# Side-chain swaps in a minibinder against a bacterial DUF4387 protein

A phenylalanine on a strand, just ahead of a short helical proline–alanine turn, marked the site on this bacterial DUF4387 domain-containing protein. An 89-residue minibinder was modelled against it. All structures and effects on binding were computed, and none was measured.

Target sequence: MTTIGDIATFVTSKNAGPFLIAIDIVFPDRQSYRRFIDTAALDRQTVARLYGIPLDDVIAIIPFDPAHAVKVTLRRPIASGTPGDTDVYGAQQHVPIMQHRIAW

Starting binder sequence: MSLSKEEEEELLKALKGDDKDRLLDLFEEWFNISYFSSNHGLSSSTTKKILDYKKKKLSEIFDEYRENASSKEDFIEVILEFFYFFLFF

Co-folded model of the target and the binder:
């Protein structure tokens, strides 16, 4: 059983303003990156389920071929720093993606 | 969350001059290890490993695209995209 965190060199997250989270998935080589993209190992529907958000709040999944990297941008369900936000820095928002199991 | 006009001009000057060492220095400066560590909940040593990996990627992309890009403009655009992808979005 393989997770995205097992494949990626890094998975990190950050706030992209008060309402957006950006998650970077960086792959160790072109082969793993191409396989991830070509098999659609992560799609918008899956991201919405992992984060418990509407599909429309998954803003983008953007590949950057030269760096073998993928950026996932989503609208956070609770604005940074509001009551109910247990991670005001956004540092743990990558964990659902990182722990997601895929057919590898 | 973006380069100032002056910073962007400095980056473009280094790209037009094919100054790989300058590009690596600028990336490290603007990556800002202390800020990155704080925003990602990471130790400085782990953040340094991430920075070193990204610099290695920048160097590889520079070498590949400097020789193989269809035009100087395409080469410049790939490096600009690298900086914006990893430093801002």
């Amino acid at each position: 059983m393989t997770t995205i965190g097992d494949i990626a060199t890094f998975v990190t997250s950050k706030n992209a303003g008060p309402f957006l989270i950006a998650i970077d998935i960086v792959f160790p080589d072109r082969q793993s990156y191409r396989r991830f993209i070509d098999t659609a190992a992560l799609d918008r529907q899956t991201v919405a389920r992992l984060y418990g958000i509407p599909l429309d709040d998954v803003i983008a999944i953007i590949p950057f071929d030269p760096a073998h990297a993928v950026k996932v941008t989503l609208r956070r369900p609770i604005a940074s720093g509001t009551p109910g936000d247990t991670d005001v820095y956004g540092a743990q928002q990558h964990v659902p993606i990182m722990q997601h199991r895929i057919a590898w | 969350m973006s380069l100032s006009k002056e910073e962007e001009e400095e980056l473009l000057k280094a790209l037009k001059g094919d100054d790989k060492d300058r590009l690596l220095d600028l990336f490290e400066e603007w990556f800002n290890i202390s800020y990155f560590s704080s925003n990602h909940g990471l130790s400085s040593s782990t953040t340094k490993k991430i920075l070193d990996y990204k610099k290695k990627k920048l160097s590889e992309i520079f070498d590949e695209y400097r020789e193989n890009a269809s035009s100087k403009e395409d080469f410049i655009e790939v490096i600009l995209e690298f900086f914006y992808f990893f430093l801002f979005f």

In the starting model, the binder's fourth helix lay against that phenylalanine, target Phe64, and reached target Lys14 and Lys71. The third helix covered target Thr9, Phe10 and Val26 and extended to Pro66, Ala67 and His68. Every swap below was made in the binder, and each variant was compared with the baseline, meaning the best design up to that point.

## 1. Positions 81 and 82

The Glu81Asp + Phe82Met variant showed much poorer predicted binding. Both original fourth-helix residues had packed against target Phe64, with Phe82 also meeting Ala67. The variant could not be placed reliably. Losing the aromatic ring may have mattered, but the swaps were not separated.

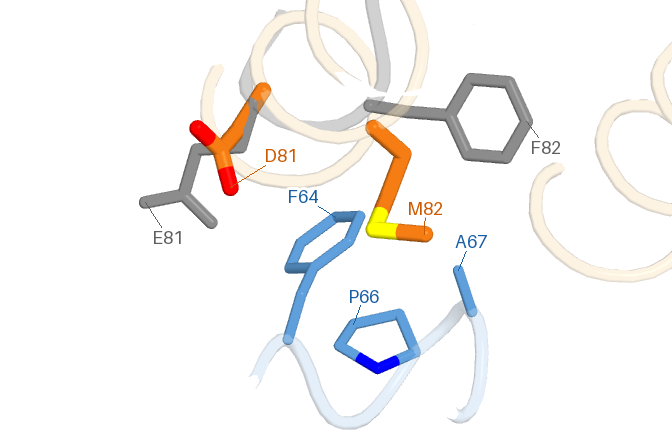
Glu81Asp + Phe82Met laid onto the baseline pose, with old side chains in gray, new ones in orange and target Phe64, Pro66 and Ala67 in blue. These views use one predicted model apiece and draw its polar contacts as dashes; the text counts only contacts that most of the models share.

## 2. Position 82

For Phe82Tyr, the predicted outcome was essentially no change in affinity. Tyrosine kept the packing against target Phe64 and Ala67, suggesting that the site accommodated an added hydroxyl. The baseline was retained.

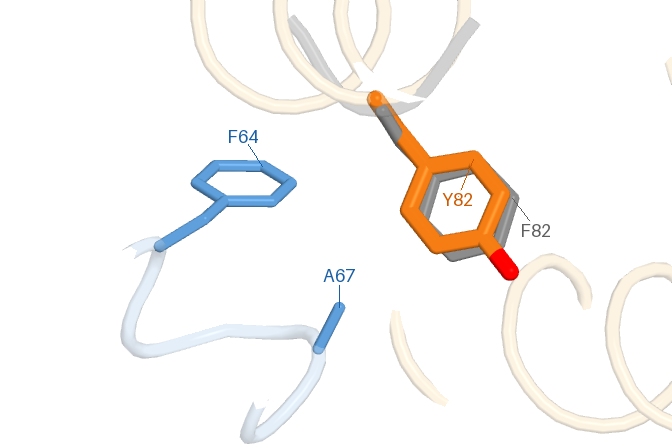
Phe82Tyr beside target Phe64 and Ala67.

## 3. Position 77

Glu77Gln was probably indistinguishable from the baseline in modelled binding and was not kept. Neither side chain at this fourth-helix position touched the target consistently, which may explain why removing the charge mattered little.

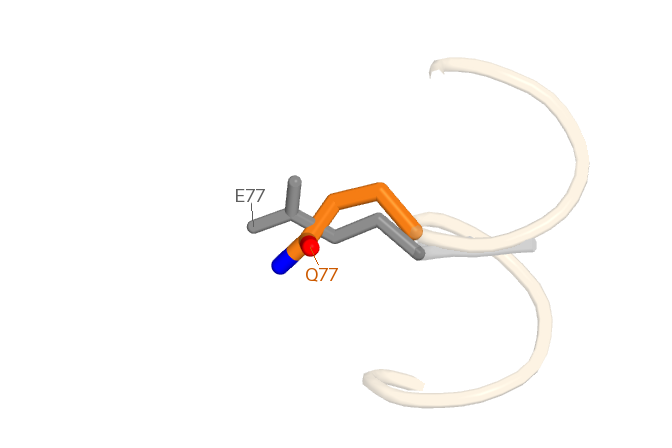
Glu77Gln, with no target residue near enough to be drawn.

## 4. Positions 82 and 85

With Phe82His + Phe85Asp, predicted binding went down sharply. Binder Phe85, on the fourth helix, had packed against target Phe64, Ala69, Val70 and Lys71, and its backbone had hydrogen-bonded to Lys71. No dependable pose remained. Replacing both phenylalanines with polar groups plausibly left a largely nonpolar patch poorly covered.

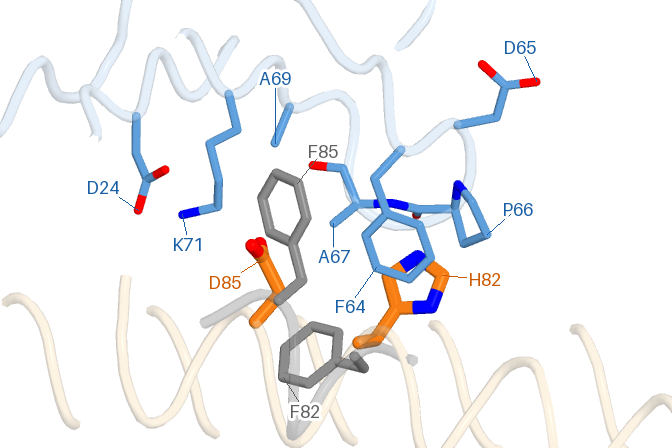
Phe82His + Phe85Asp laid onto the baseline pose, near target Phe64, Ala67, Ala69 and Lys71.

## 5. Positions 81 and 85

With Glu81Val + Phe85Ile present, the binder's hold was predicted to loosen greatly. Both original residues had touched target Phe64, and the variant's position was uncertain. Hydrophobicity alone seemed insufficient: valine and isoleucine branch close to the backbone, suit helices less well and lack a ring's reach.

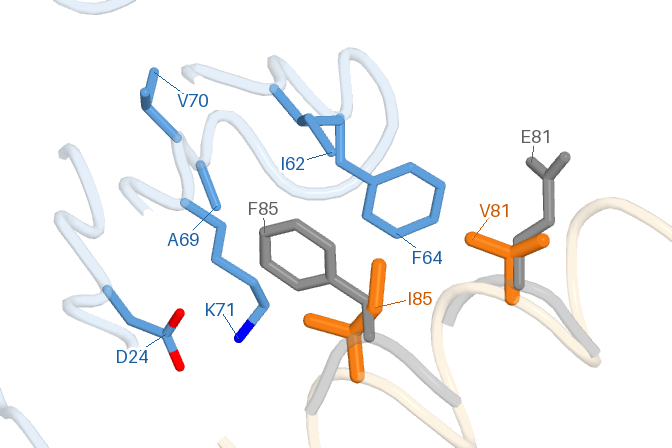
Glu81Val + Phe85Ile laid onto the baseline pose, near target Phe64, Ala69, Val70 and Lys71.

## 6. Positions 57 and 87

The Lys57Arg + Leu87Ile variant showed better predicted binding and became the baseline. On the third helix, Lys57 had hydrogen-bonded to target His68, whereas arginine packed against both Ala67 and His68. Fourth-helix residue 87 only grazed target Lys14 before and after. Arginine's broad, flat end was therefore the likelier contributor, although neither swap was tested alone.

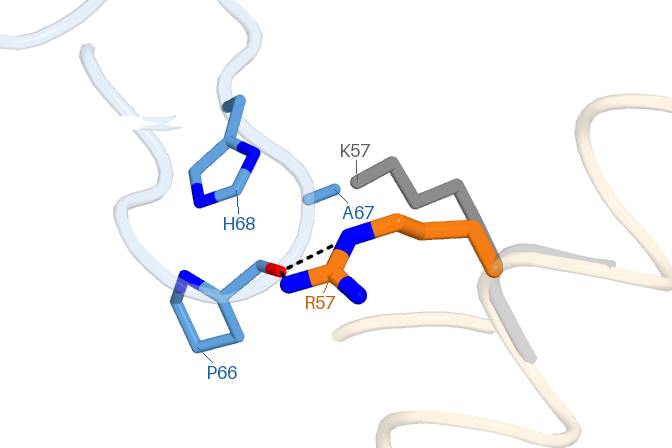
Lys57Arg beside target Pro66, Ala67 and His68.

## 7. Positions 85 and 89

For Phe85Leu + Phe89Asp, the predicted outcome was a loss of affinity. Leu85 kept target Phe64 and Lys71 but lost Ala69 and Val70, and its backbone bonded to Lys14 instead of Lys71. At the binder's C-terminus, Phe89 had packed on target Lys71 and made backbone hydrogen bonds to both lysines. Asp89 instead formed a salt bridge with Lys71 and touched Ala16, while binder Phe86 gained target Asp24. These additions apparently did not offset the lost packing and bonds.

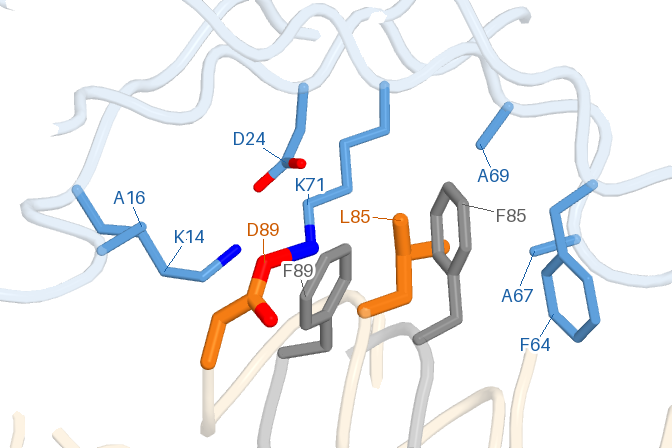
Phe85Leu + Phe89Asp near target Lys14, Ala16, Phe64 and Lys71.

## 8. Positions 78 and 85

Val78Met + Phe85Tyr was probably far looser than the baseline, according to the prediction. Fourth-helix Val78 had rested on target Pro66, and Phe85 against Phe64 and Ala69 through Lys71. No trustworthy pose emerged. The longer methionine or the added hydroxyl could have crowded these close contacts.

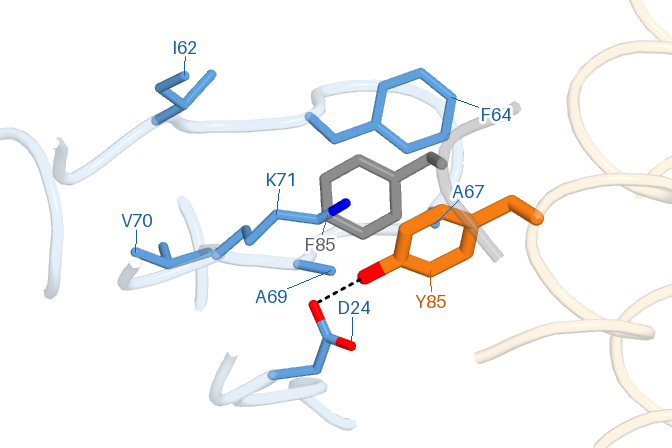
Phe85Tyr laid onto the baseline pose, near target Phe64, Ala69, Val70 and Lys71.

## 9. Position 53

With Tyr53Arg, predicted binding went down. This third-helix tyrosine had packed against target Thr9, Phe10 and Val26 and hydrogen-bonded to the Phe27 backbone. Arginine kept only Thr9 and Phe10, and a new backbone bond from binder Ile87 to target Lys14 did not compensate. The rigid, hydroxyl-tipped ring seemed better shaped to span these strands.

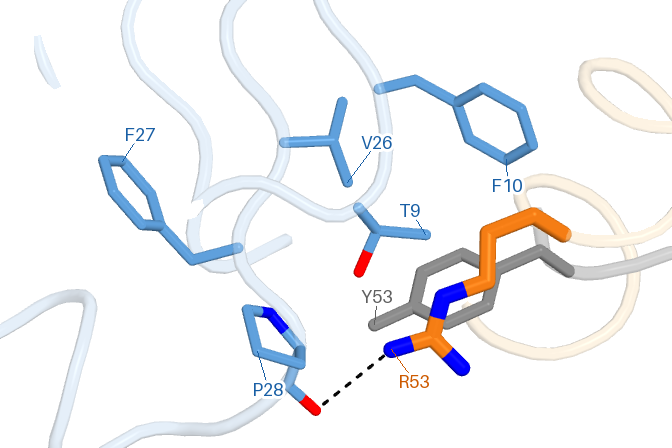
Tyr53Arg beside target Thr9, Phe10, Val26 and Phe27.

## 10. Positions 42 and 57

With Leu42Asn + Arg57Glu present, the hold was predicted to loosen. Loop residue 42 lost a faint contact with target Thr12. Glu57 merely brushed target Val26 and Ala67, where arginine had packed on Ala67 and His68, and binder Tyr53 lost its contacts with target Val26 and Phe27. New hydrogen bonds linked binder Asn39 to the target Ser13 backbone and the binder Ile87 backbone to target Lys14. The shorter, acidic glutamate may have unsettled the third helix's fit.

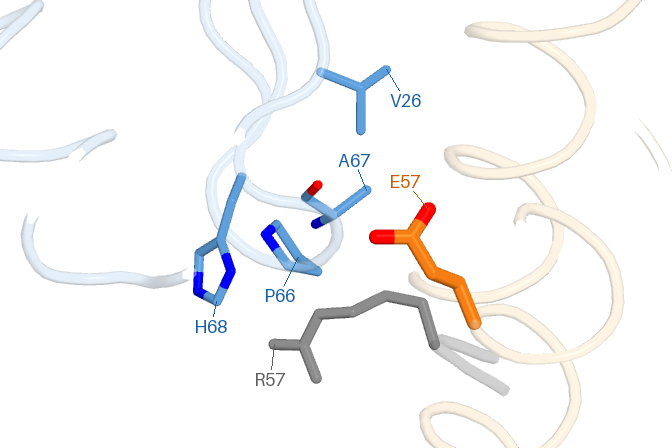
Arg57Glu near target Val26, Pro66, Ala67 and His68.

## 11. Position 49

The Lys49Phe variant showed better predicted binding and became the baseline. The lysine had made no lasting target contact, whereas phenylalanine packed against target Thr9. Placed one helical turn from binder Tyr53, the ring probably extended the surface buried by the third helix.

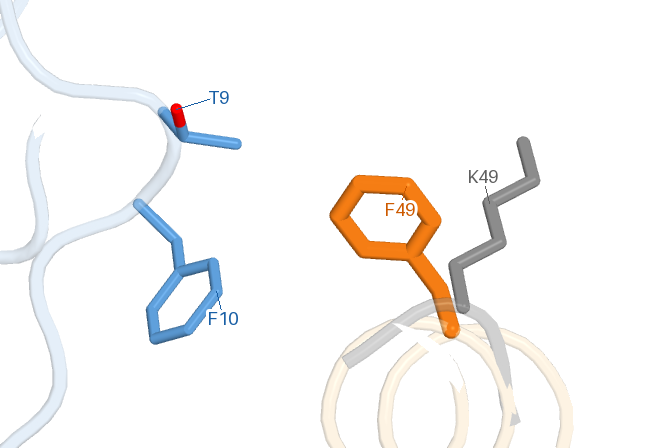
Lys49Phe beside target Thr9 and Phe10.

## 12. Positions 81 and 82

For Glu81Asp + Phe82Tyr, the predicted outcome was no appreciable change in affinity, and the baseline stood. Both residues still packed on target Phe64, and Tyr82 kept Ala67. Aspartate was thus tolerated here, pointing to methionine as the likelier problem in variant 1, although the baseline had since changed.

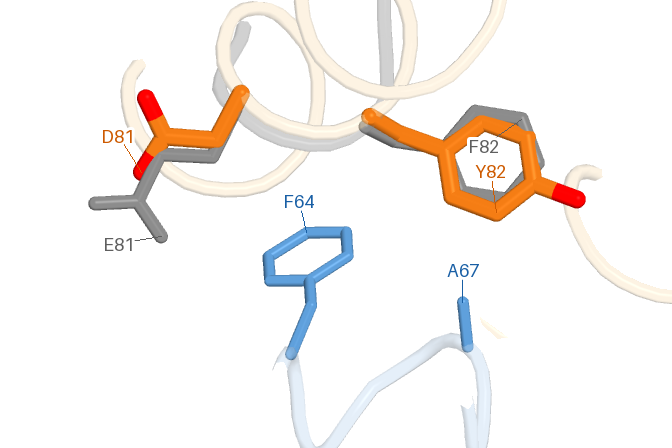
Glu81Asp + Phe82Tyr beside target Phe64 and Ala67.

## 13. Positions 38 and 82

Ser38Ala + Phe82Trp was probably much looser than the baseline in modelled binding. Second-helix Ser38 had touched target Lys14, and Phe82 had met Phe64 and Ala67. The variant had no reliable placement. Tryptophan may have been too bulky for a space that accepted phenylalanine and tyrosine, though losing the serine could also have contributed.

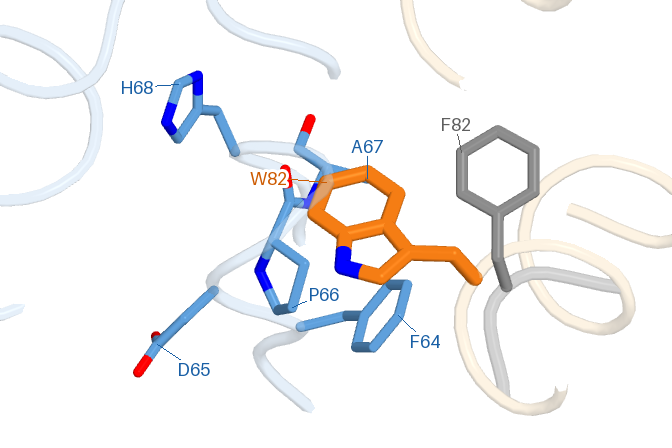
Phe82Trp laid onto the baseline pose, near target Phe64, Pro66, Ala67 and His68.

## 14. Position 53

With Tyr53His, predicted binding went down. Histidine still packed on target Thr9 and Phe10 but lost Val26, along with tyrosine's hydrogen bonds to Thr9 and the Phe27 backbone. Binder Phe89 also lost its backbone bond to target Lys14. Together with the arginine result, this suggested that tyrosine's combination of ring shape and reach mattered.

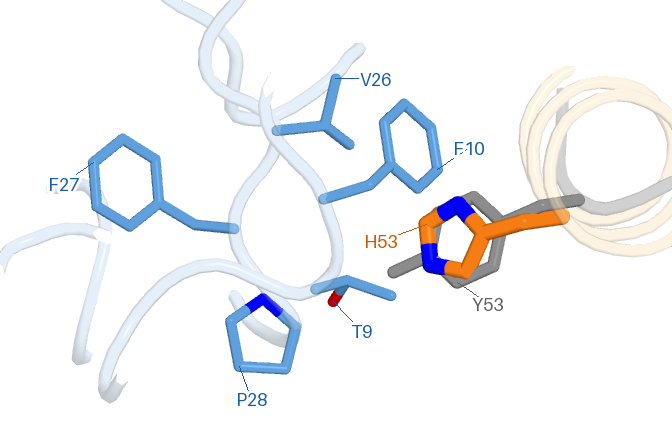
Tyr53His beside target Thr9, Phe10, Val26 and Phe27.

## 15. Positions 41 and 89

With Gly41Thr + Phe89Ile present, the predicted grip held about steady, and neither swap was kept. Loop residue Thr41 packed against target Ala91, which glycine had only skimmed. Ile89 preserved the packing on target Lys71 and the backbone bond to Lys14, and added a backbone bond to Lys71. A terminal ring appeared dispensable.

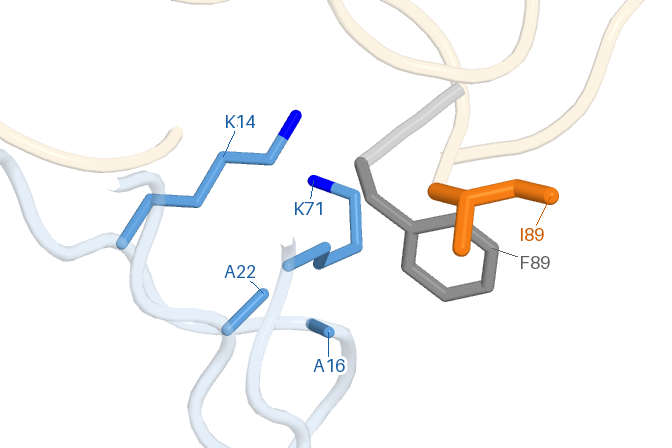
Phe89Ile near target Lys14, Ala16 and Lys71.

## 16. Positions 78 and 85

The Val78Thr + Phe85Ser variant showed much poorer predicted binding. Threonine put a hydroxyl where valine had met target Pro66, and serine removed the ring that had covered target Phe64 and Ala69 through Lys71. The pose became uncertain, plausibly because too little nonpolar surface remained.

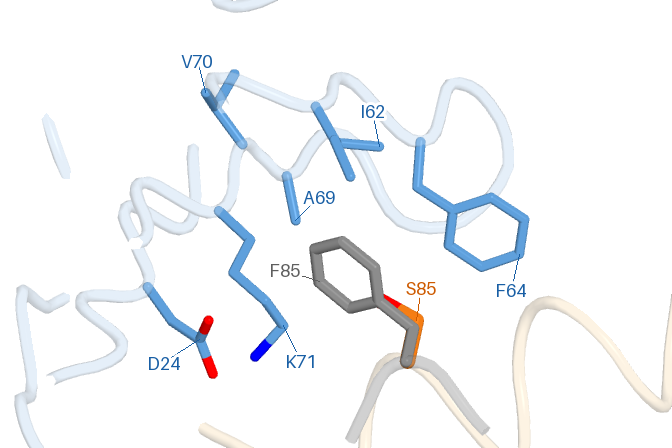
Phe85Ser laid onto the baseline pose, near target Phe64, Ala69, Val70 and Lys71.

## 17. Positions 40 and 89

For His40Leu + Phe89Asn, the predicted outcome was about the same affinity, so the baseline stayed. In this baseline, loop residue His40 only grazed target Tyr89, whereas leucine packed on target Ser13 and Lys14. Binder Asn89 made the same contacts as isoleucine had, suggesting that the terminus worked largely through its backbone.

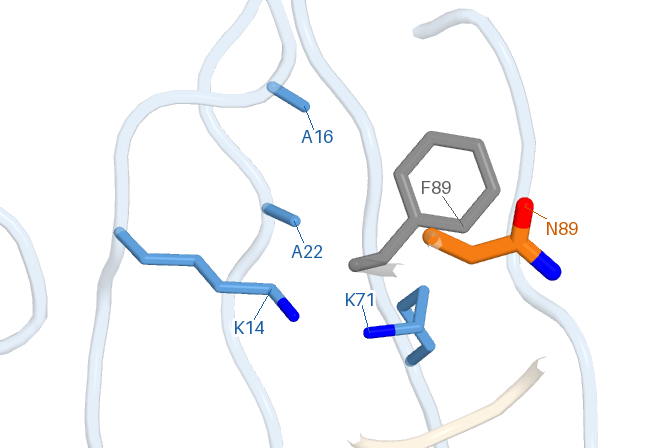
Phe89Asn near target Lys14, Ala16 and Lys71.

## 18. Position 9

Glu9Asp was probably indistinguishable from the baseline in predicted binding and was not adopted. This first-helix position had no persistent target contact with either residue, and the swap preserved its charge.

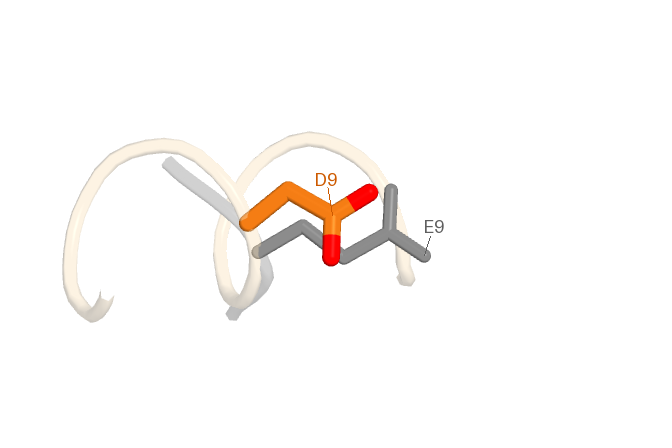
Glu9Asp, with no target residue within drawing range.

## 19. Positions 82 and 89

With Phe82Tyr + Phe89Ser, predicted binding went up, and the variant became the baseline. Tyr82 kept target Phe64 and Ala67, while Ser89 kept the backbone bond to target Lys14 but gave up packing on Lys71. Binder Phe49 gained target Phe10, and binder Tyr53 lost its hydrogen bond to target Thr9. Phe82Tyr had been neutral earlier, hinting at a role for serine or the combination, but the contacts did not clearly explain the gain.

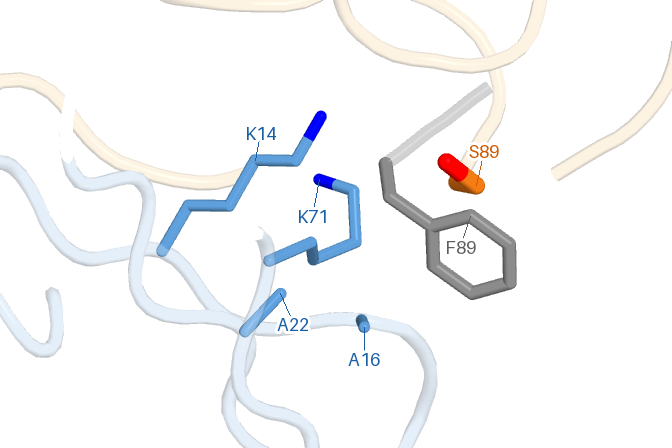
Phe89Ser near target Lys14, Ala16 and Lys71.

## The final design and what the target favored

The best design carried Lys49Phe + Lys57Arg + Phe82Tyr + Leu87Ile + Phe89Ser. It had a confidently modelled interface and was predicted to bind far better than the starting design.

Final binder sequence: MSLSKEEEEELLKALKGDDKDRLLDLFEEWFNISYFSSNHGLSSSTTKFILDYKKKRLSEIFDEYRENASSKEDFIEVILEYFYFFIFS

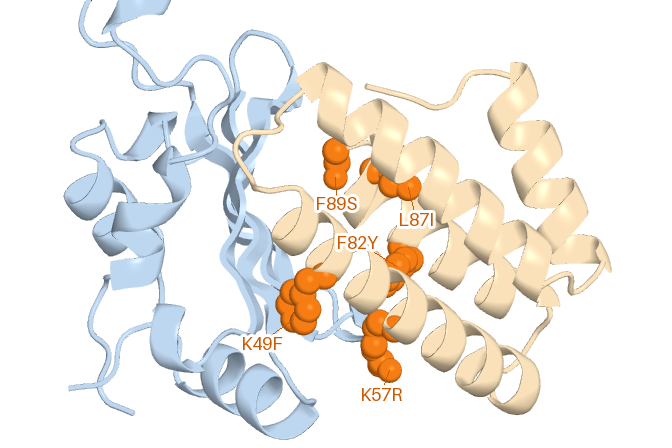
The final complex, with the target in pale blue, the binder in pale orange and side chains that differ from the start as orange spheres.

The predictions favored aromatic packing on two neighboring patches. Around target Phe64, they favored phenylalanine at binder position 85 and phenylalanine or tyrosine at 82. Every variant that replaced Phe85, or put methionine, histidine or tryptophan at 82, fared worse, although each included another swap. Binder Val78 on target Pro66 and Phe86 on target Val26 and Ala67 bordered this patch, and position 81 accepted either acidic residue.

Around target Thr9 and Phe10, single swaps supported phenylalanine at binder position 49 and tyrosine at 53, whose reach to target Val26 and the Phe27 backbone neither arginine nor histidine matched. Paired swaps favored arginine over lysine or glutamate at binder position 57, which in the final model hydrogen-bonded to the target Pro66 backbone. The binder's terminal residue tolerated varied uncharged side chains, with serine in the best design and its backbone bonded to target Lys14.

Overall, the predictions argued against shrinking, charging or overfilling the aromatic positions, and against relying on a peripheral salt bridge or hydrogen bond to replace their packing.